Designing a nanobody against a HicA family toxin

The target was a type II toxin-antitoxin system HicA family toxin from an Anaerolineae bacterium.

Target sequence: MSKRAKRLQRIRQNPRNVSLRELQAVLEDFGFVLDRSSGSHHSFVGTINGEAVLLTIPLAHPLKAVYVKQALALIDQVVDESDEEVDEEAAHDQE

Starting nanobody, numbered sequentially along the chain: QVQLVESGGGLVQPGGSLRLSCAASGFTFSDYSMGWFRQDPGKEREFVAALTGSSGITAYADSVKGRFTISRDNAKNTLYLQMNNPKPEDTAVYYCARIDGSGIISDQGAYDYWGQGTQVTVSS

Backbone model:
Amino acid sequence: MSKRAKRLQRIRQNPRNVSLRELQAVLEDFGFVLDRSSGSHHSFVGTINGEAVLLTIPLAHPLKAVYVKQALALIDQVVDESDEEVDEEAAHDQE
Amino acid sequence: QVQLVESGGGLVQPGGSLRLSCAASGFTFSDYSMGWFRQDPGKEREFVAALTGSSGITAYADSVKGRFTISRDNAKNTLYLQMNNPKPEDTAVYYCARIDGSGIISDQGAYDYWGQGTQVTVSS
């Protein structure tokens, strides 16, 4: 299981205990880029089916689970868009 | 209070050009992604173009790609739509709009504030 696959799985298993740094790393792994950061919010831009998508996350420690789940739903669409089968990663690629 | 005021609409001939402006006030303009939509009477609003906040990412409807250009001037709190080579099917009321959250930037449901609109008429 790759490092990004392990990170994604950990977040899916416990979305109530996720830091901004962890979620940002996963978002960036799947092609999202930071668009705006303020003292109260971070916004990311990604692409789903050729459409630009904005994800705005209110800062909290840990992040509120509703926003973590929203990010995971977008990442799931990115995975499906790549036309890969939805498998747990079979290749073990340690970083 | 958030205000968006469109201007620059009017009559234009096919193959000409027109630039729409959207003056923004009541919020920190540079922090927000913005878009243009258009609407004929009795129809749903149609996405035209969007521009993100600081990342500079643009999106265009297929019907306007290569002809329209979205841009912004953060110092003037103004969003622009440059309309080159307009066609009769571009005739519509054009609306400026702001995103304040999450969503697909081509989806009108992602936009929380809208201007009053400016009419563009492309003569045939």
């Amino acid at each position: 299981m790759s490092k990004r696959a392990k990170r994604l799985q950990r977040i899916r298993q416990n979305p109530r205990n996720v830091s901004l740094r962890e979620l940002q790393a996963v978002l960036e792994d799947f092609g999202f880029v930071l668009d705006r950061s303020s003292g109260s919010h971070h916004s990311f831009v990604g692409t789903i089916n050729g459409e630009a998508v904005l994800l705005t996350i209110p800062l909290a420690h840990p992040l509120k689970a509703v926003y973590v789940k929203q990010a995971l739903a977008l990442i799931d669409q990115v995975v499906d868009e790549s036309d890969e089968e939805v498998d747990e990663e079979a290749a073990h690629d340690q970083e | 209070q958030v205000q968006l005021v469109e201007s620059g609409g009017g009559l234009v001939q096919p193959g000409g050009s027109l630039r729409l402006s959207c003056a923004a006030s009541g919020f920190t303009f540079s922090d927000y992604s913005m878009g243009w939509f258009r609407q004929d009477p009795g129809k749903e609003r149609e996405f035209v173009a969007a521009l993100t906040g600081s990342s500079g990412i643009t999106a265009y409807a297929d019907s306007v790609k290569g002809r329209f250009t979205i841009s912004r001037d953060n110092a003037k709190n103004t969003l622009y739509l440059q309309m080159n080579n307009p066609k009769p099917e571009d005739t519509a009321v054009y609306y400026c709009a702001r995103i304040d959250g999450s969503g697909i930037i081509s989806d009108q449901g992602a936009y929380d504030y809208w201007g009053q609109g400016t009419q563009v008429t492309v003569s045939s």

All structures and outcomes here were computed, and none was tested experimentally.

We began with G53L and S54R in the binder's CDR2, where Gly53 and Ser54 both hydrogen-bonded to the target's Asp35. Predicted binding was essentially unchanged, so the starting design remained the incumbent. Both new residues held Asp35 through their backbones, and Leu53 reached the target's Arg36, but the added contact brought no evident benefit.

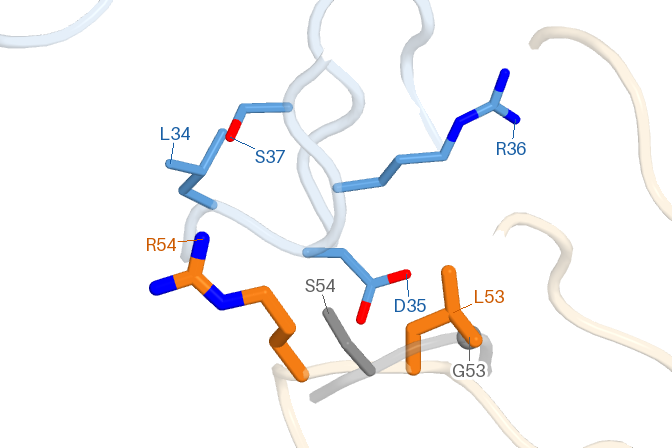
G53L and S54R near target Asp35 and Arg36, with old side chains gray, new ones orange and target residues blue. In every panel, a dashed line is a polar contact in that particular model; only those that persist from model to model count as bonds in the text.

The next mutant paired S54R with G103L in CDR3, where Gly103 made a backbone-to-backbone hydrogen bond with the target's Leu54. This was predicted to weaken binding severely, and no reliable complex emerged. Since arginine had just been tolerated, suspicion fell on Leu103, which may have crowded the meeting backbones.

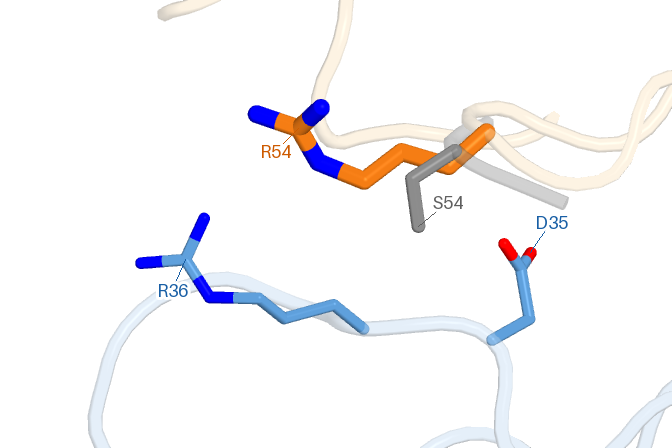
S54R beside target Asp35 and Arg36.

G53L and S54A then replaced the same two CDR2 partners of the target's Asp35. Predicted binding held roughly level. Ala54 kept backbone bonds to Asp35, Leu53 again touched the target's Arg36, and the binder's Asp31 gained a salt bridge to that arginine. Apparently the serine hydroxyl was dispensable here.

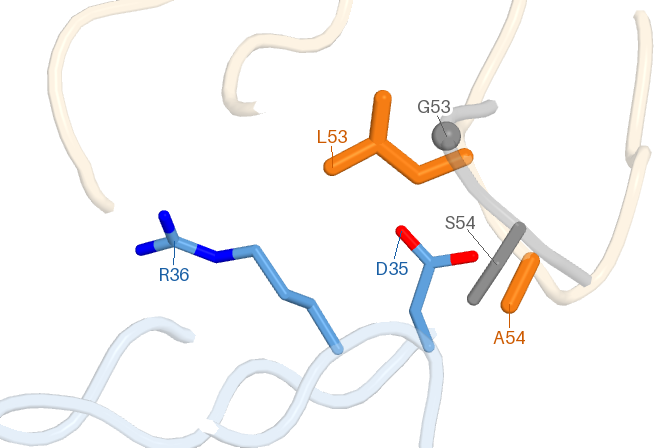
G53L and S54A with target Asp35 and Arg36.

T52V and S106D came next. The binder's Thr52 hydrogen-bonded to the target's Asp35 and rested against its Val45, while Ser106 bonded to the target's Glu51. The pair was predicted to weaken binding sharply, leaving the placement uncertain. Valine lacks a hydroxyl, and aspartate would set one negative charge beside another, so either could have been responsible.

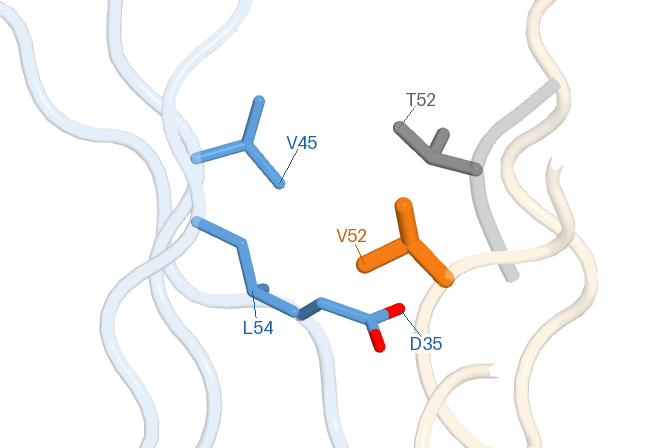
T52V among target Asp35, Val45 and Leu54.

Another mutant combined S54R, next to the target's Asp35, with I105S. The binder's Ile105 lay against the target's Ala52 and shared a backbone hydrogen bond with it. Predicted binding fell steeply, with no dependable pose. Losing the hydrophobic side chain at 105 seemed the likelier cause, though it was not tested alone.

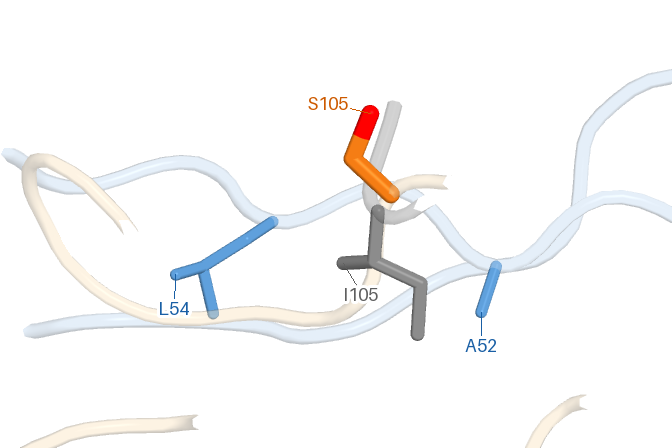
I105S, overlaid on the earlier design's pose, with target Ala52 and Leu54.

G103W changed only the binder glycine that bonded to the backbone of the target's Leu54. It was predicted to weaken binding greatly, and the nanobody could not be placed with confidence. Here the loss belonged to one position. Perhaps tryptophan had no room, or the loop needed a conformation that glycine adopts most easily.

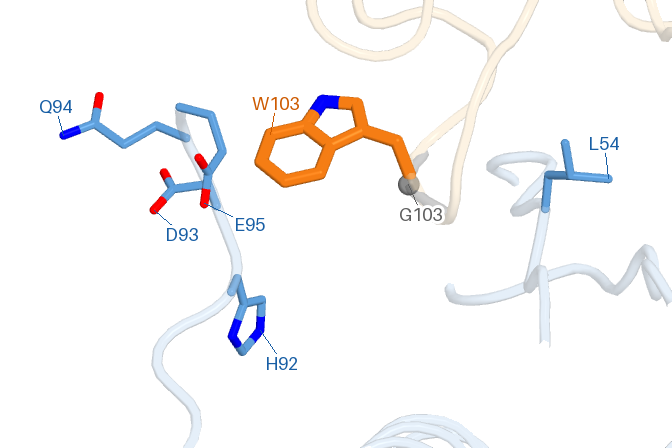
G103W with target Leu54 and the segment from His92 to Glu95.

With I105L, the binder residue lying against the target's Ala52 became its isomer. This was predicted to strengthen binding, and the mutant became the incumbent. Leu105 preserved both the backbone bond and the packing, and also reached the target's Leu54. Moving the branch one carbon outward probably suited this nonpolar patch of strand.

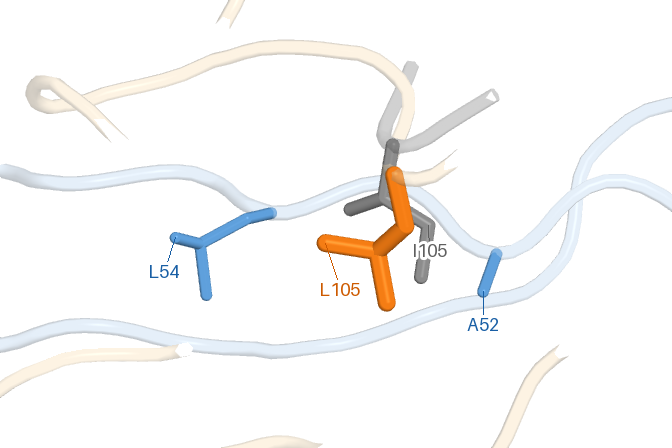
I105L beside target Ala52 and Leu54.

From there we turned to S33N and L105Y. Ser33, in CDR1, only grazed the target's Asp35 and Leu54, while Leu105 covered its Ala52 and Leu54. The prediction was for much weaker binding, without a trustworthy pose. Tyrosine may have been too bulky, or asparagine too polar beside a leucine.

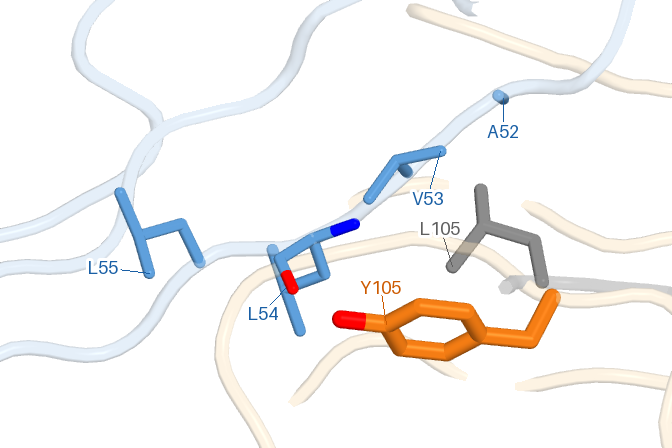
L105Y, overlaid on the earlier design's pose, with target Ala52 through Leu55.

G103V and S106N altered two CDR3 residues that hydrogen-bonded to the target's Leu54 and Glu51, respectively. Together they were predicted to weaken binding drastically, and no convincing complex formed. A branched side chain at 103 plausibly disturbed the backbone pairing, leaving the effect of asparagine unknown.

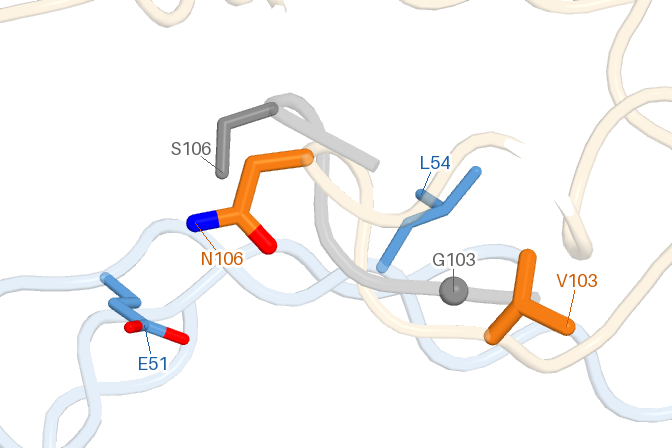
G103V and S106N with target Glu51 and Leu54.

In the following mutant, S30R replaced a CDR1 serine that just brushed the target's Arg36, and G103L replaced the backbone partner of its Leu54. Predicted binding was far weaker and the pose unresolved. Two arginines might repel, but Leu103 was common to this loss and an earlier one.

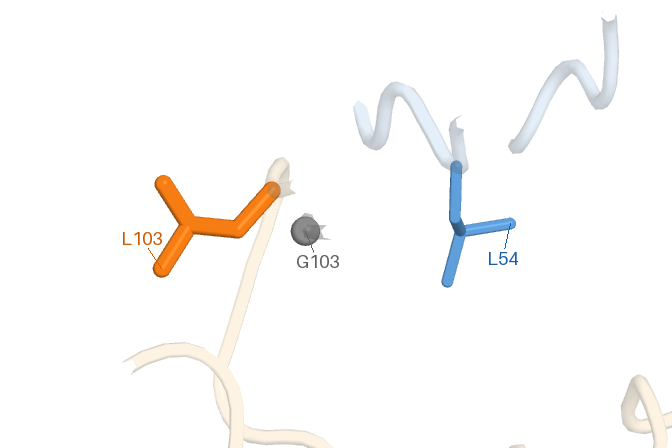
G103L next to target Leu54.

Back in CDR2, G53A and S54R replaced the glycine and serine bonded to the target's Asp35. They were predicted to strengthen binding and joined Leu105 in the incumbent. Both kept backbone bonds to Asp35, and Arg54 lay against Asp35 and the target's Arg36. Alanine may have steadied the loop while arginine complemented the aspartate's charge, although no salt bridge appeared and neither substitution was isolated.

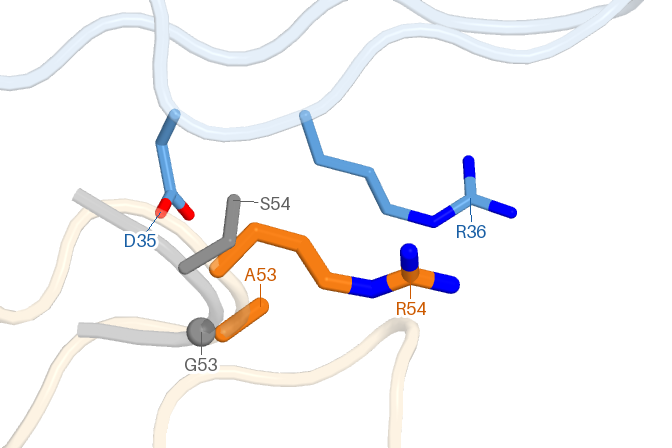
G53A and S54R with target Asp35 and Arg36.

S102G and G103I shifted the glycine along CDR3. Ser102 had bonded to the backbone of the target's Thr56, and Gly103 to that of its Leu54. A large loss of binding was predicted, with no settled pose. The lost hydroxyl and the bulk at 103 could each have loosened the loop's hold.

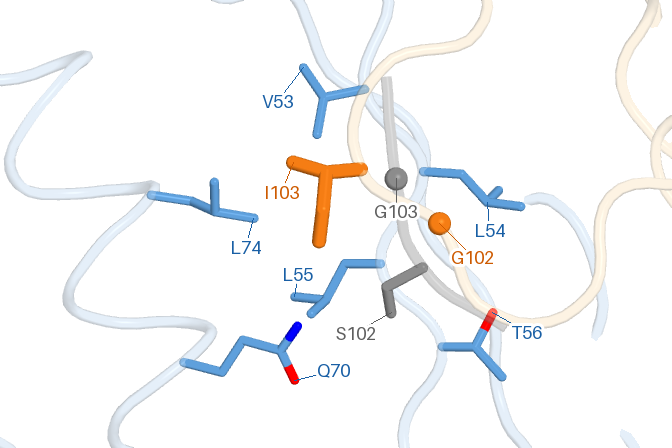
S102G and G103I, overlaid on the earlier design's pose, with target Val53 through Thr56, Gln70 and Leu74.

I104Y, on its own, replaced a CDR3 isoleucine resting on the target's Glu51. It made little difference to predicted binding and was not kept. The ring touched the target's Val53 as well as Glu51, which suggested there was room for a larger residue here.

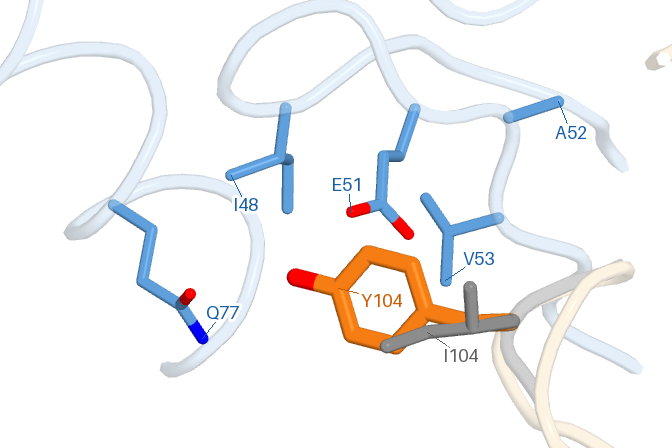
I104Y among target Ile48, Glu51, Ala52, Val53 and Gln77.

Next were R54W and G103N. The binder's Arg54 contacted the target's Asp35 and Arg36, and Gly103 bonded to the target's Leu54. This mutant was predicted to weaken binding substantially. Yet Asn103 retained the backbone bond, and Trp54 kept its neighbors while adding the target's Ser37. The contacts did not explain the loss, though strain at 103 would fit the other mutants there.

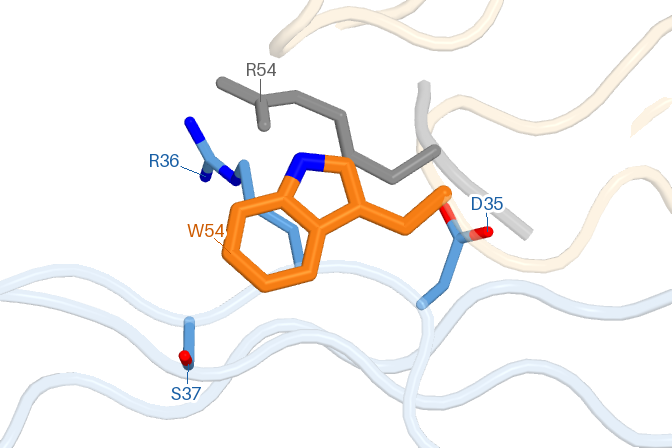
R54W with target Asp35, Arg36 and Ser37.

I104Y then returned alongside S33V. The binder's Ile104 touched the target's Glu51, and Ser33 lay at the fringe of its Asp35 and Leu54. The combination was predicted to strengthen binding and became the incumbent. The binder's Val33 now packed against the target's Leu54, Tyr104 spanned its Ile48, Glu51 and Val53, and Leu105 picked up contacts with its Val53 and Leu54. Because tyrosine alone had been neutral, valine apparently made the difference, perhaps by completing a hydrophobic cluster, though it may have needed the tyrosine.

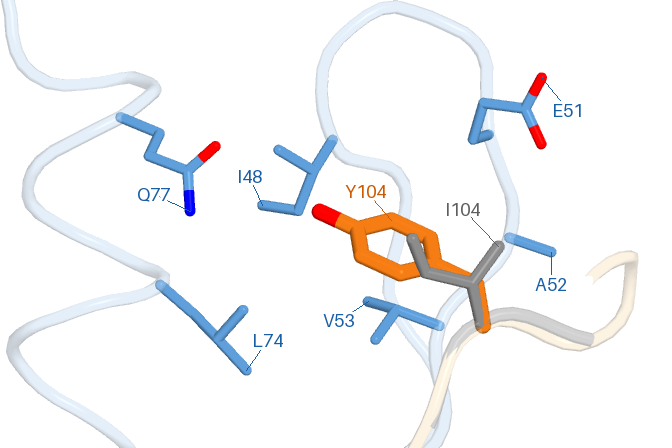
I104Y with target Ile48, Glu51, Ala52, Val53, Leu74 and Gln77.

D31N and T52S changed the binder's Asp31, which touched the target's Arg36 and bonded to it through the backbone, and Thr52, which now simply rested on the target's Val45. Predicted binding stayed about the same, and the incumbent stood. Asn31 still bonded to Arg36, while Ser52 traded the Val45 contact for a bond to the target's Asp35. Elsewhere, the binder's Ile57 reached the target's Val33, and Arg54 lost contact with Arg36. These exchanges may have canceled out.

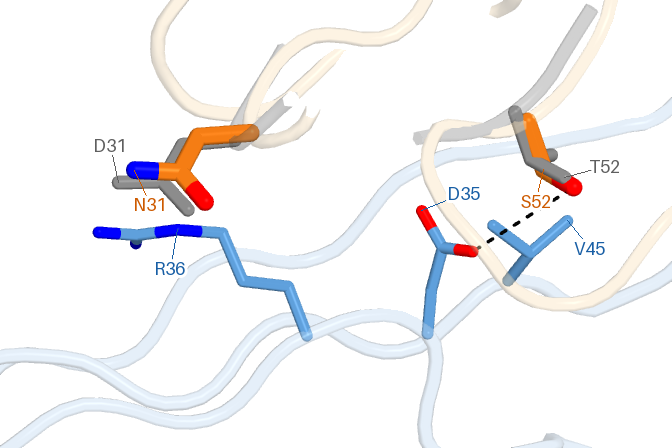
D31N and T52S with target Asp35, Arg36 and Val45.

The best design therefore carried S33V, G53A, S54R, I104Y and L105 in place of Ile105. It had a confidently modeled interface and was predicted to bind far more strongly than the starting nanobody.

Final sequence: QVQLVESGGGLVQPGGSLRLSCAASGFTFSDYVMGWFRQDPGKEREFVAALTARSGITAYADSVKGRFTISRDNAKNTLYLQMNNPKPEDTAVYYCARIDGSGYLSDQGAYDYWGQGTQVTVSS

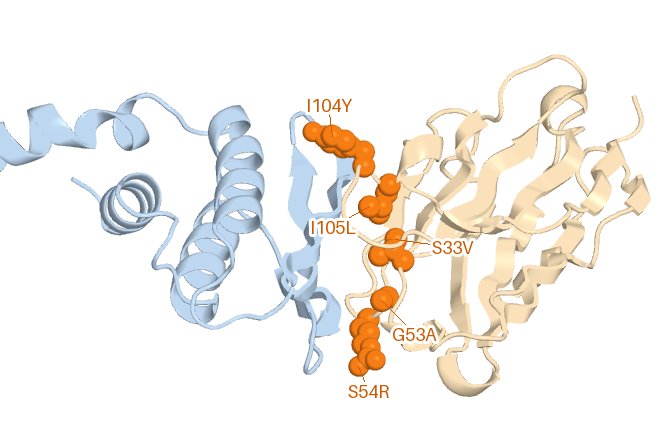
The final complex, with the target pale blue, the binder pale orange and side chains that differ from the start as orange spheres.

So what did this target want? The predictions favored CDR3 running along its strand, with backbone bonds from the binder's Gly101, Gly103 and Leu105 to the target's Thr56, Leu54 and Ala52. Around that pairing they favored hydrophobic cover: the binder's Val33, Ile99 and Leu105 on the target's Leu54, with room for tyrosine at 104. In CDR2, the binder's Ala53, Arg54 and Ser55 held the target's Asp35, largely through the backbone, while Thr52 and Ile57 covered its Val45. Aspartate or asparagine at binder position 31 could meet the target's Arg36.

Above all, the predictions argued against replacing the binder's Gly103, since every mutant that did so fared much worse. More tentatively, because these substitutions came in pairs, they favored keeping small hydroxyl side chains at binder positions 52, 102 and 106, and avoiding asparagine at 33 and serine or tyrosine at 105.